Antibody variants against a bacterial RNA-binding protein

The target is an RNA-binding protein from Negativicoccus succinicivorans: MLTNQQKKFLQKLAMNIDPVVQIGKNGLEDTVIESARKAIAKRELIKVKIHQNSPAEKEETMNVLASALHAEKVQQIGGTGVFFRAKEKDSKIELPES

The starting design is an antibody Fv, with VH and VL each numbered sequentially: VH: QITLKESGPTLVKPTQTLTLTCTFSGFSLTNSNIEVSWIRQPPGKALEWLASIHPYFNNSNNPSLKSRLTVTKDTSKNQVVLTMTNMDPVDTATYYCARSNFVNPLGWTFDIWGQGTLVTVSS VL: DIQMTQSPSSLSTSVGDRVTITCRASQDIYGYRAWYQQKPGKAPKLLIYAVSNLQSGVASRFSGSGSGTDFTFTISSLQPEDVATYFCQQDFSRPLTFGQGTKLEIK

Predicted complex (target, then binder):
Amino acid sequence: MLTNQQKKFLQKLAMNIDPVVQIGKNGLEDTVIESARKAIAKRELIKVKIHQNSPAEKEETMNVLASALHAEKVQQIGGTGVFFRAKEKDSKIELPES
Amino acid sequence: QITLKESGPTLVKPTQTLTLTCTFSGFSLTNSNIEVSWIRQPPGKALEWLASIHPYFNNSNNPSLKSRLTVTKDTSKNQVVLTMTNMDPVDTATYYCARSNFVNPLGWTFDIWGQGTLVTVSS
Amino acid sequence: DIQMTQSPSSLSTSVGDRVTITCRASQDIYGYRAWYQQKPGKAPKLLIYAVSNLQSGVASRFSGSGSGTDFTFTISSLQPEDVATYFCQQDFSRPLTFGQGTKLEIK
């Protein structure tokens, strides 16, 4: 579980990150989830974008994605979500002390 | 209290269609954090995931059985129904329904299971 | 499909002993794995999800570890109530797949 201080730290890191995963009109397909899982495993912190015409409700879709990634949803603004999952070893993102 | 219970026939002849119903309580399939799945276990063998159903995302079926499987839901009755066509003796197994909960990163793991129902496919 | 290979297939040991069970995935699953306990005639029970997270209500003697394709499940001190079959699951990719299980018995 991330503290509020840790979430704010990650939100600052994410300000200049481009989305690496797009959720289109077909929603959270298995292939979309698999792509996001590979991305977060490499990068620890990722940004995801839902298209405005997505049939899924944006907040509910991002909450399901967080669980599917085994990740914390650090931020959501409209159709953009930020997710964090620390590597098991050799994590490149050092969180501030809780 | 959260429960799931499988119901349906326990004996089916080869080529017949199996219909199983999962009746649950303590949660609703109007909740987008919930997914219900069917999983079977042949006697003495590994579990096999069959299908999953979400409140509004597309259903996901095991591709090895895709043409034989249909999963539907009745949210007003808190039920999910599995239909499996052209049953064969190799389909003899205990059939479970199980819940995935997307609150607090459980993903595609199963936190609550029904007791299971043994279905025997025999002449 | 991702195959999950589990070892040993059976294990007999004494109360108080440390138990170790391993699982190998046929490809990297990026830590998307879980461990279950199944007692005879009962449904599986989730013990561990996402690498090493204990499910609520699960005893602290159970733990999970590992990286890449190789994963380990440990009972630090075997109790009589731990007699069961244990198996792993990958939840990285559908179809979801499970190990064949390890039957744990007490001598």

All structures and effects on binding described here are computed predictions, plausible perhaps, but not measurements.

The first design carries VH S32R + VL D91A and is predicted to be advantageous. VH Ser32, in CDR-H1, hydrogen bonds to target Glu60, whereas the longer, positive arginine forms salt bridges with both Glu57 and Glu60. In CDR-L3, VL Ala91 gives up the aspartate's hydrogen bond to target His70 but keeps the backbone bond to Arg37. Charge pairing may help, though the two mutations cannot be judged separately. Both are carried forward.

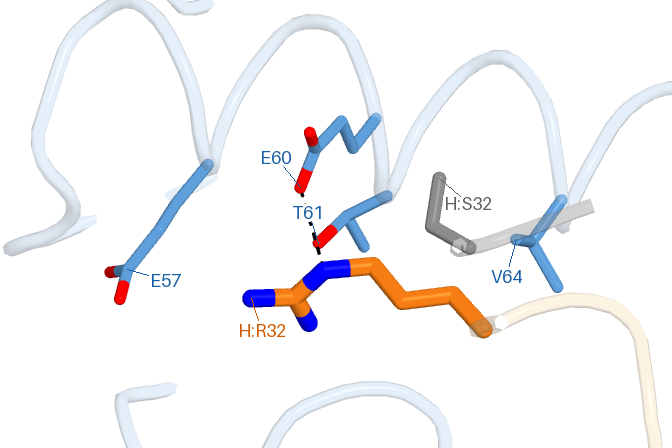
VH S32R beside target Glu57, Glu60, Thr61 and Val64, with the old side chain in gray, the new one in orange and target residues in blue. Only one of the repeated predictions is pictured each time, with dashes for its possible hydrogen bonds; the description keeps to bonds found in a majority of the models.

Adding VH F57S + VL Y49R + VL F92M + VL S93I is predicted to be severely damaging. In the best design so far, VH Phe57 lies against target Gly27 and Leu28, VL Phe92 against Arg37 and Lys38, and VL Ser93 hydrogen bonds to Glu34. Framework residue VL Tyr49 makes no consistent contact. The variant cannot be placed reliably on the target, so lost aromatic packing is only a possible cause.

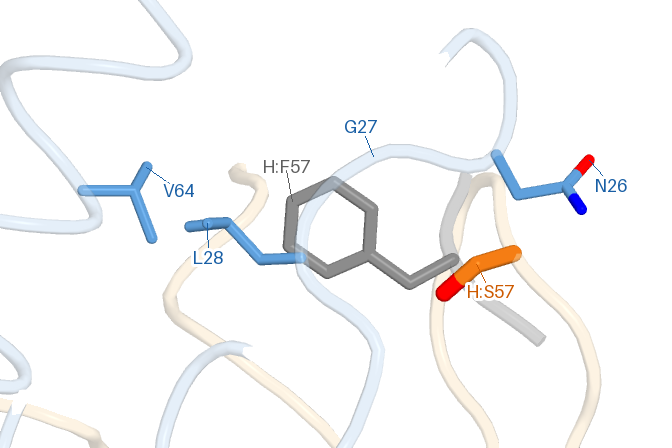
VH F57S, overlaid on the earlier pose, near target Asn26, Gly27, Leu28 and Val64.

On its own, VH F102V is predicted to be highly damaging. The CDR-H3 phenylalanine covers Val64 and Ala68, a small hydrophobic patch on a target helix, while valine contacts Ser67 instead. Valine is also hydrophobic, so the likely lesson is that this position needs reach as well as a nonpolar character.

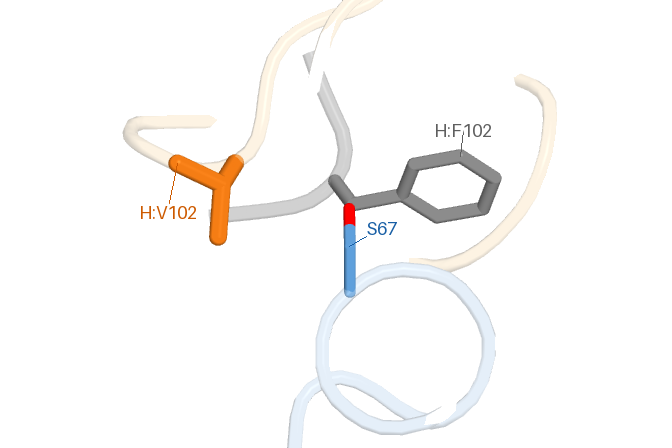
VH F102V beside target Ser67, with the old binder overlaid on the new pose.

For VL F92E, the prediction is strongly damaging. The phenylalanine rests against target Arg37 and Lys38, and its backbone hydrogen bonds to Arg37. Glutamate might seem a natural partner for these basic residues, yet no dependable arrangement of the complex emerges. Arginine and lysine have long hydrocarbon stems, which a ring probably covers better than a carboxylate can.

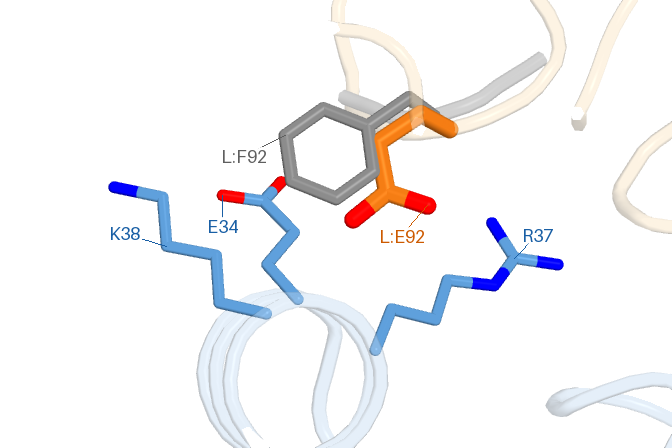
VL F92E, superimposed on the earlier pose, with target Glu34, Arg37 and Lys38.

The combination VH R32Q + VL N53F + VL F92Y + VL S93I is predicted to be very damaging. It removes the VH charge that pairs with target Glu57 and Glu60, and the VL Ser93 hydroxyl beside target Glu34. It also adds a hydroxyl to the VL Phe92 ring and enlarges VL Asn53, which only grazes target His70. The modelled complex is too uncertain to show which change matters.

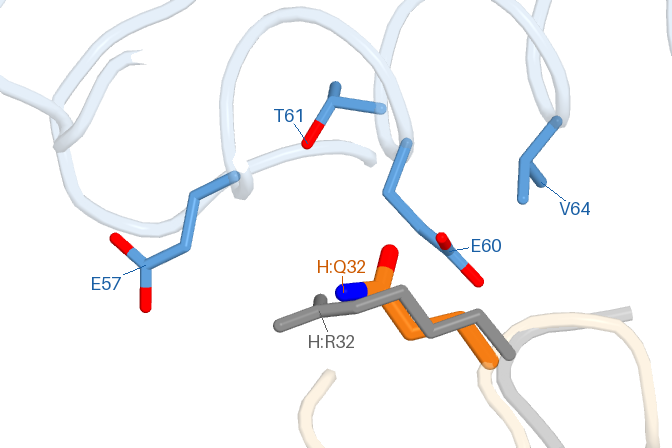
VH R32Q with target Glu57, Glu60, Thr61 and Val64.

The CDR-L1 mutation VL G31D is predicted to be advantageous. Glycine, having no side chain, hardly reaches target Arg85. Aspartate forms a salt bridge with that arginine and a hydrogen bond to target His70. The benefit plausibly comes from placing a negative charge near a positive one without sacrificing an existing side chain. This becomes the best design so far.

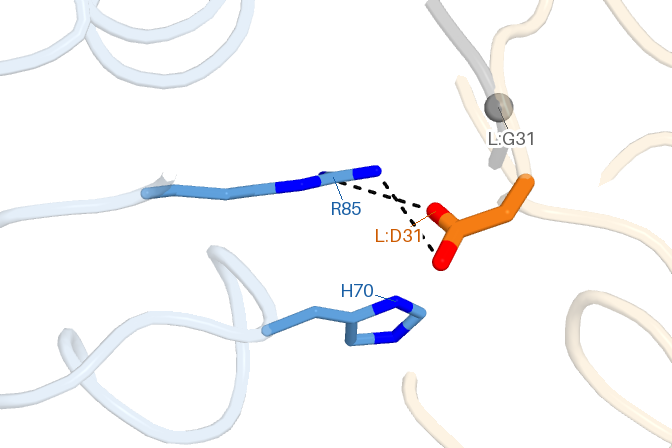
VL G31D with target His70 and Arg85.

Next, VH R32S + VH F57I + VH N58V + VH G107S is predicted to be advantageous. Restoring VH Ser32 trades a salt bridge with target Glu60 for a hydrogen bond. In CDR-H2, VH Ile57 contacts target Leu28 and Val64, where phenylalanine touched Gly27, Leu28 and Thr61. VH Asn58 met only target Asn26, but valine lies along the loop from Asn26 to Glu29 and bonds backbone to backbone with Leu28. Nearby, VH Tyr56 gains a similar bond to Leu28, and VH His54 reaches target Val64.

In CDR-H3, VH Ser107 hydrogen bonds to target Arg37 and His70, where glycine only brushed Arg37. A closer loop fit and the added hydroxyl are both reasonable explanations, but neither is isolated. All four mutations are carried forward.

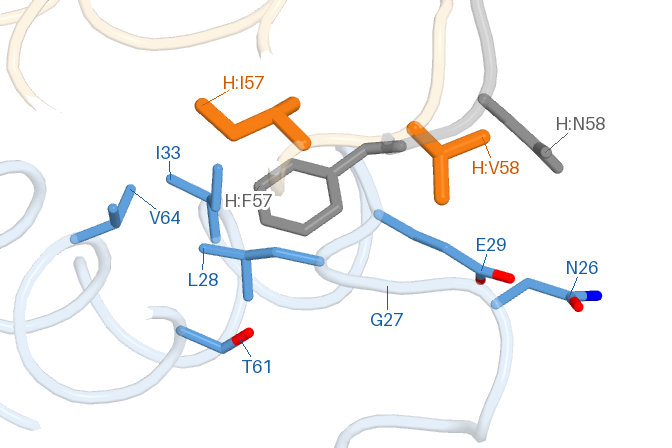
VH F57I + VH N58V beside the target stretch from Asn26 to Glu29, with Ile33, Thr61 and Val64.

Against this new background, VL D31E is predicted to be tolerated, with essentially no change. Glutamate preserves the salt bridge to target Arg85 and adds packing and a hydrogen bond with His70, while neighboring VL Tyr32 loses its bond to the backbone of target Leu69. The gains and the loss may cancel. Either acid seems to serve, and aspartate is retained.

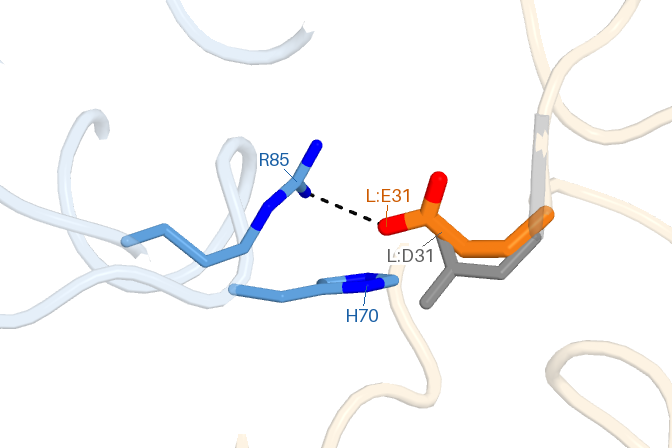
VL D31E with target His70 and Arg85.

VL Y32R is predicted to be severely damaging. This CDR-L1 tyrosine packs against target Arg37 and His70 and hydrogen bonds to Arg85 and the Leu69 backbone. Arginine engages only His70, and some CDR-H2 contacts disappear too. A flexible, positive side chain is probably a poor substitute for a ring in a site already flanked by arginines.

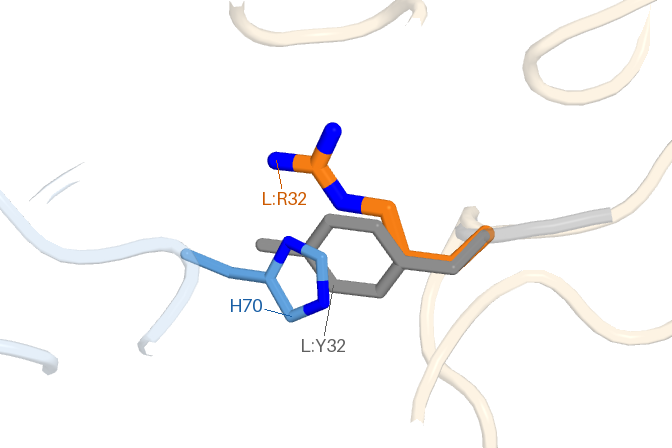
VL Y32R beside target His70, with the old binder superimposed on the new pose.

At the same position, VL Y32N is predicted to be damaging. Asparagine only skims target Arg37 and His70, and the tyrosine's bonds to Leu69 and Arg85 are gone. An amide can form hydrogen bonds, but this one appears too short to reach those partners or replace the ring's surface.

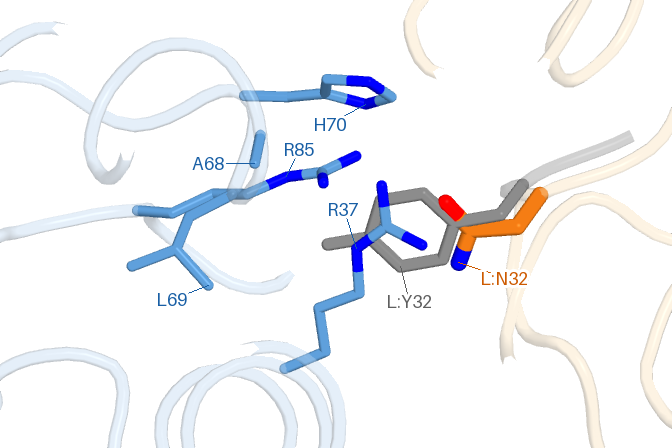
VL Y32N among target Arg37, Ala68, Leu69, His70 and Arg85.

Together, VH S107Q + VL Y30F are predicted to be damaging. VH Gln107 keeps the serine's bond to target His70 but exchanges the one to Arg37 for the Ser67 backbone. It also packs against target Ser67 and Ala68, while VH Phe102 loses Ala68, which suggests competition for space. VL Phe30 retains the tyrosine's contact with target Ala41 but not Lys38. Either mutation could be responsible, and neither is kept.

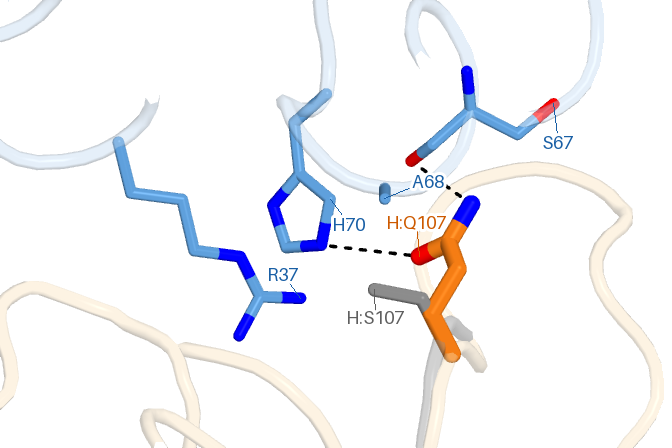
VH S107Q with target Arg37, Ser67, Ala68 and His70.

The design with VH S32E + VH V58P + VL F92L + VL S93T is predicted to be highly damaging. VH Glu32 loses the serine's hydrogen bond to target Glu60 and brings a like charge near it. VH Pro58, which has no backbone NH, loses the valine's bond to target Leu28 and most of its loop packing. VL Leu92 still contacts target Arg37 and Lys38, though no longer Glu34, and VL Thr93 hydrogen bonds to Glu34. The VH changes look more disruptive, but that is an inference.

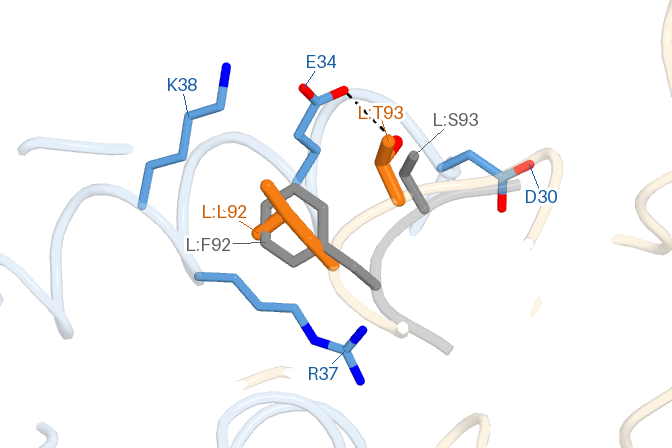
VL F92L + VL S93T with target Asp30, Glu34, Arg37 and Lys38.

A strongly damaging effect is predicted for VL Y32Q. Glutamine hydrogen bonds to target Arg37 and His70 and packs against Arg37, but lacks the tyrosine's links to Leu69 and Arg85. VH Ser107 also loses its bond to His70. With arginine, asparagine and glutamine all falling short, the site seems to prefer a broad ring tipped with a hydroxyl over polar groups alone.

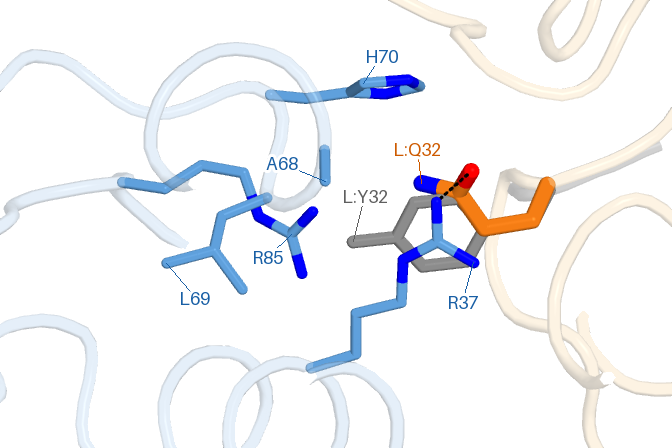
VL Y32Q among target Arg37, Ala68, Leu69, His70 and Arg85.

Pairing VH S32I + VL F92H is predicted to be very damaging. VH Ile32 touches target Val64 but has no hydroxyl for Glu60. VL His92 keeps the backbone bond to target Arg37 and the contact with Lys38, yet no longer packs against Glu34 or Arg37. CDR-H2 also loses part of its hold on the target loop, despite a new backbone bond to Asp30. The smaller, more polar ring may contribute, although the effects cannot be separated.

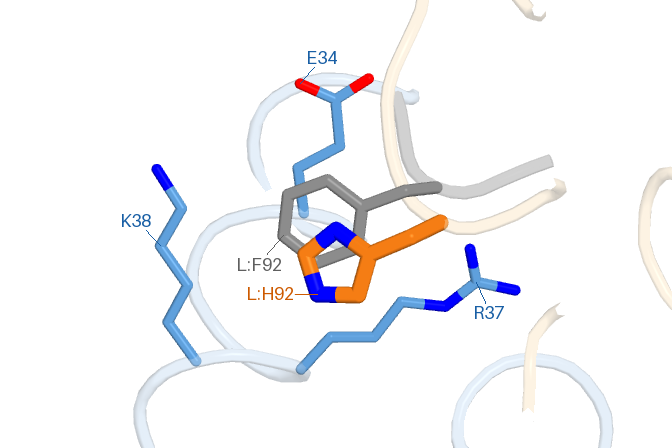
VL F92H with target Glu34, Arg37 and Lys38.

With VH F102Y + VH W108F + VL D31Q + VL F92H, the predicted effect is severely damaging. VH Tyr102 stays on target Val64 but shifts its packing from Ala68 to Ser67, and VH Phe108 meets target Ile33 and Arg37 as tryptophan did. Neutral VL Gln31 bonds to target His70 in place of the Arg85 salt bridge, and VL His92 stops packing against Arg37 and Lys38. Weaker engagement of these basic residues is a plausible cause, without clearing the VH mutations.

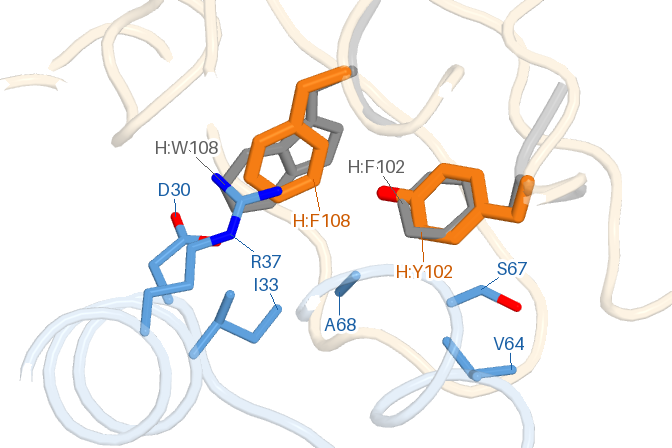
VH F102Y + VH W108F with target Asp30, Ile33, Arg37, Val64, Ser67 and Ala68.

VH Y56R + VH S60H + VL D31H + VL F92E is predicted to be highly damaging. VH Arg56 gains a salt bridge to target Glu60 but loses the backbone bond to Leu28. VH His60 touches target Asp30 without the serine's hydrogen bond, and VL His31 leaves Arg85 without finding a stable partner. VL Glu92 replaces ring packing with salt bridges to target Arg37 and Arg85, and the whole binder shifts. New charge pairs apparently do not make up for the lost fit.

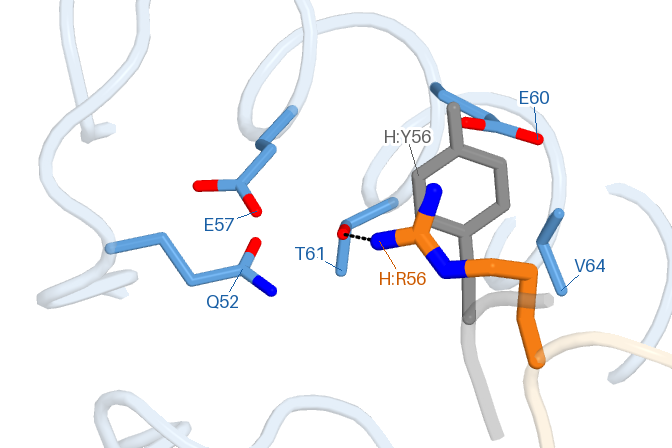
VH Y56R with target Gln52, Glu57, Glu60, Thr61 and Val64.

The set VH I57W + VH F102Y + VH P105H + VL F92K is predicted to be damaging. The larger VH residues keep their predecessors' contacts: Trp57 adds target Gly27, Tyr102 adds target Ile33, and His105 remains on target His70. However, VL Lys92 retains only the backbone bond to target Arg37, and VH His54 and Tyr56 lose contacts. Lost ring packing, a positive charge beside basic residues, or crowding in CDR-H2 could each contribute. These mutations are not kept.

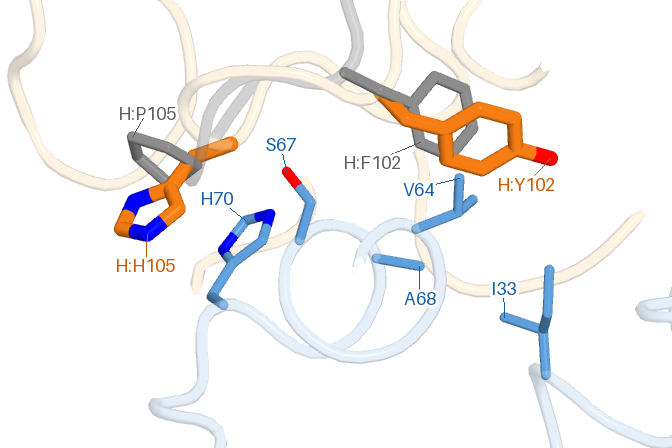
VH F102Y + VH P105H with target Ile33, Val64, Ser67, Ala68 and His70.

The best design overall is the seventh, which differs from the start by VH F57I + VH N58V + VH G107S + VL G31D + VL D91A. Together these are predicted to be strongly advantageous, and the interface is modelled with confidence. Its sequence is: VH: QITLKESGPTLVKPTQTLTLTCTFSGFSLTNSNIEVSWIRQPPGKALEWLASIHPYIVNSNNPSLKSRLTVTKDTSKNQVVLTMTNMDPVDTATYYCARSNFVNPLSWTFDIWGQGTLVTVSS VL: DIQMTQSPSSLSTSVGDRVTITCRASQDIYDYRAWYQQKPGKAPKLLIYAVSNLQSGVASRFSGSGSGTDFTFTISSLQPEDVATYFCQQAFSRPLTFGQGTKLEIK

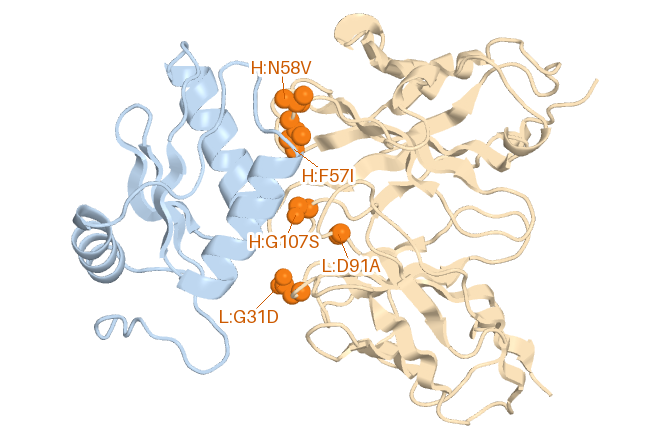
The whole complex, with the target in pale blue, the binder in pale orange and side chains that differ from the start as orange spheres.

Against this target, the predictions most clearly favor three aromatic residues, each supported by single mutations. These are VH Phe102 over target Val64 and Ala68, VL Phe92 along target Glu34, Arg37 and Lys38, and VL Tyr32 among target Arg37, Leu69, His70 and Arg85. They also favor an acid, either aspartate or glutamate, at VL position 31 to pair with target Arg85.

With less certainty, because the mutations come in groups, they favor branched hydrophobic residues at VH positions 57 and 58, where CDR-H2 pairs with the backbone of target Leu28. The same holds for a small hydrogen-bonding serine at VH position 107 and alanine at VL position 91. At VH position 32, serine or arginine can partner target Glu60.

The predictions argue against replacing the three aromatics with smaller or charged side chains and, more tentatively, against proline at VH position 58 or an acid facing target Glu60. They favor adding polar contacts where a side chain is missing, while preserving the ring packing and backbone pairing already in place.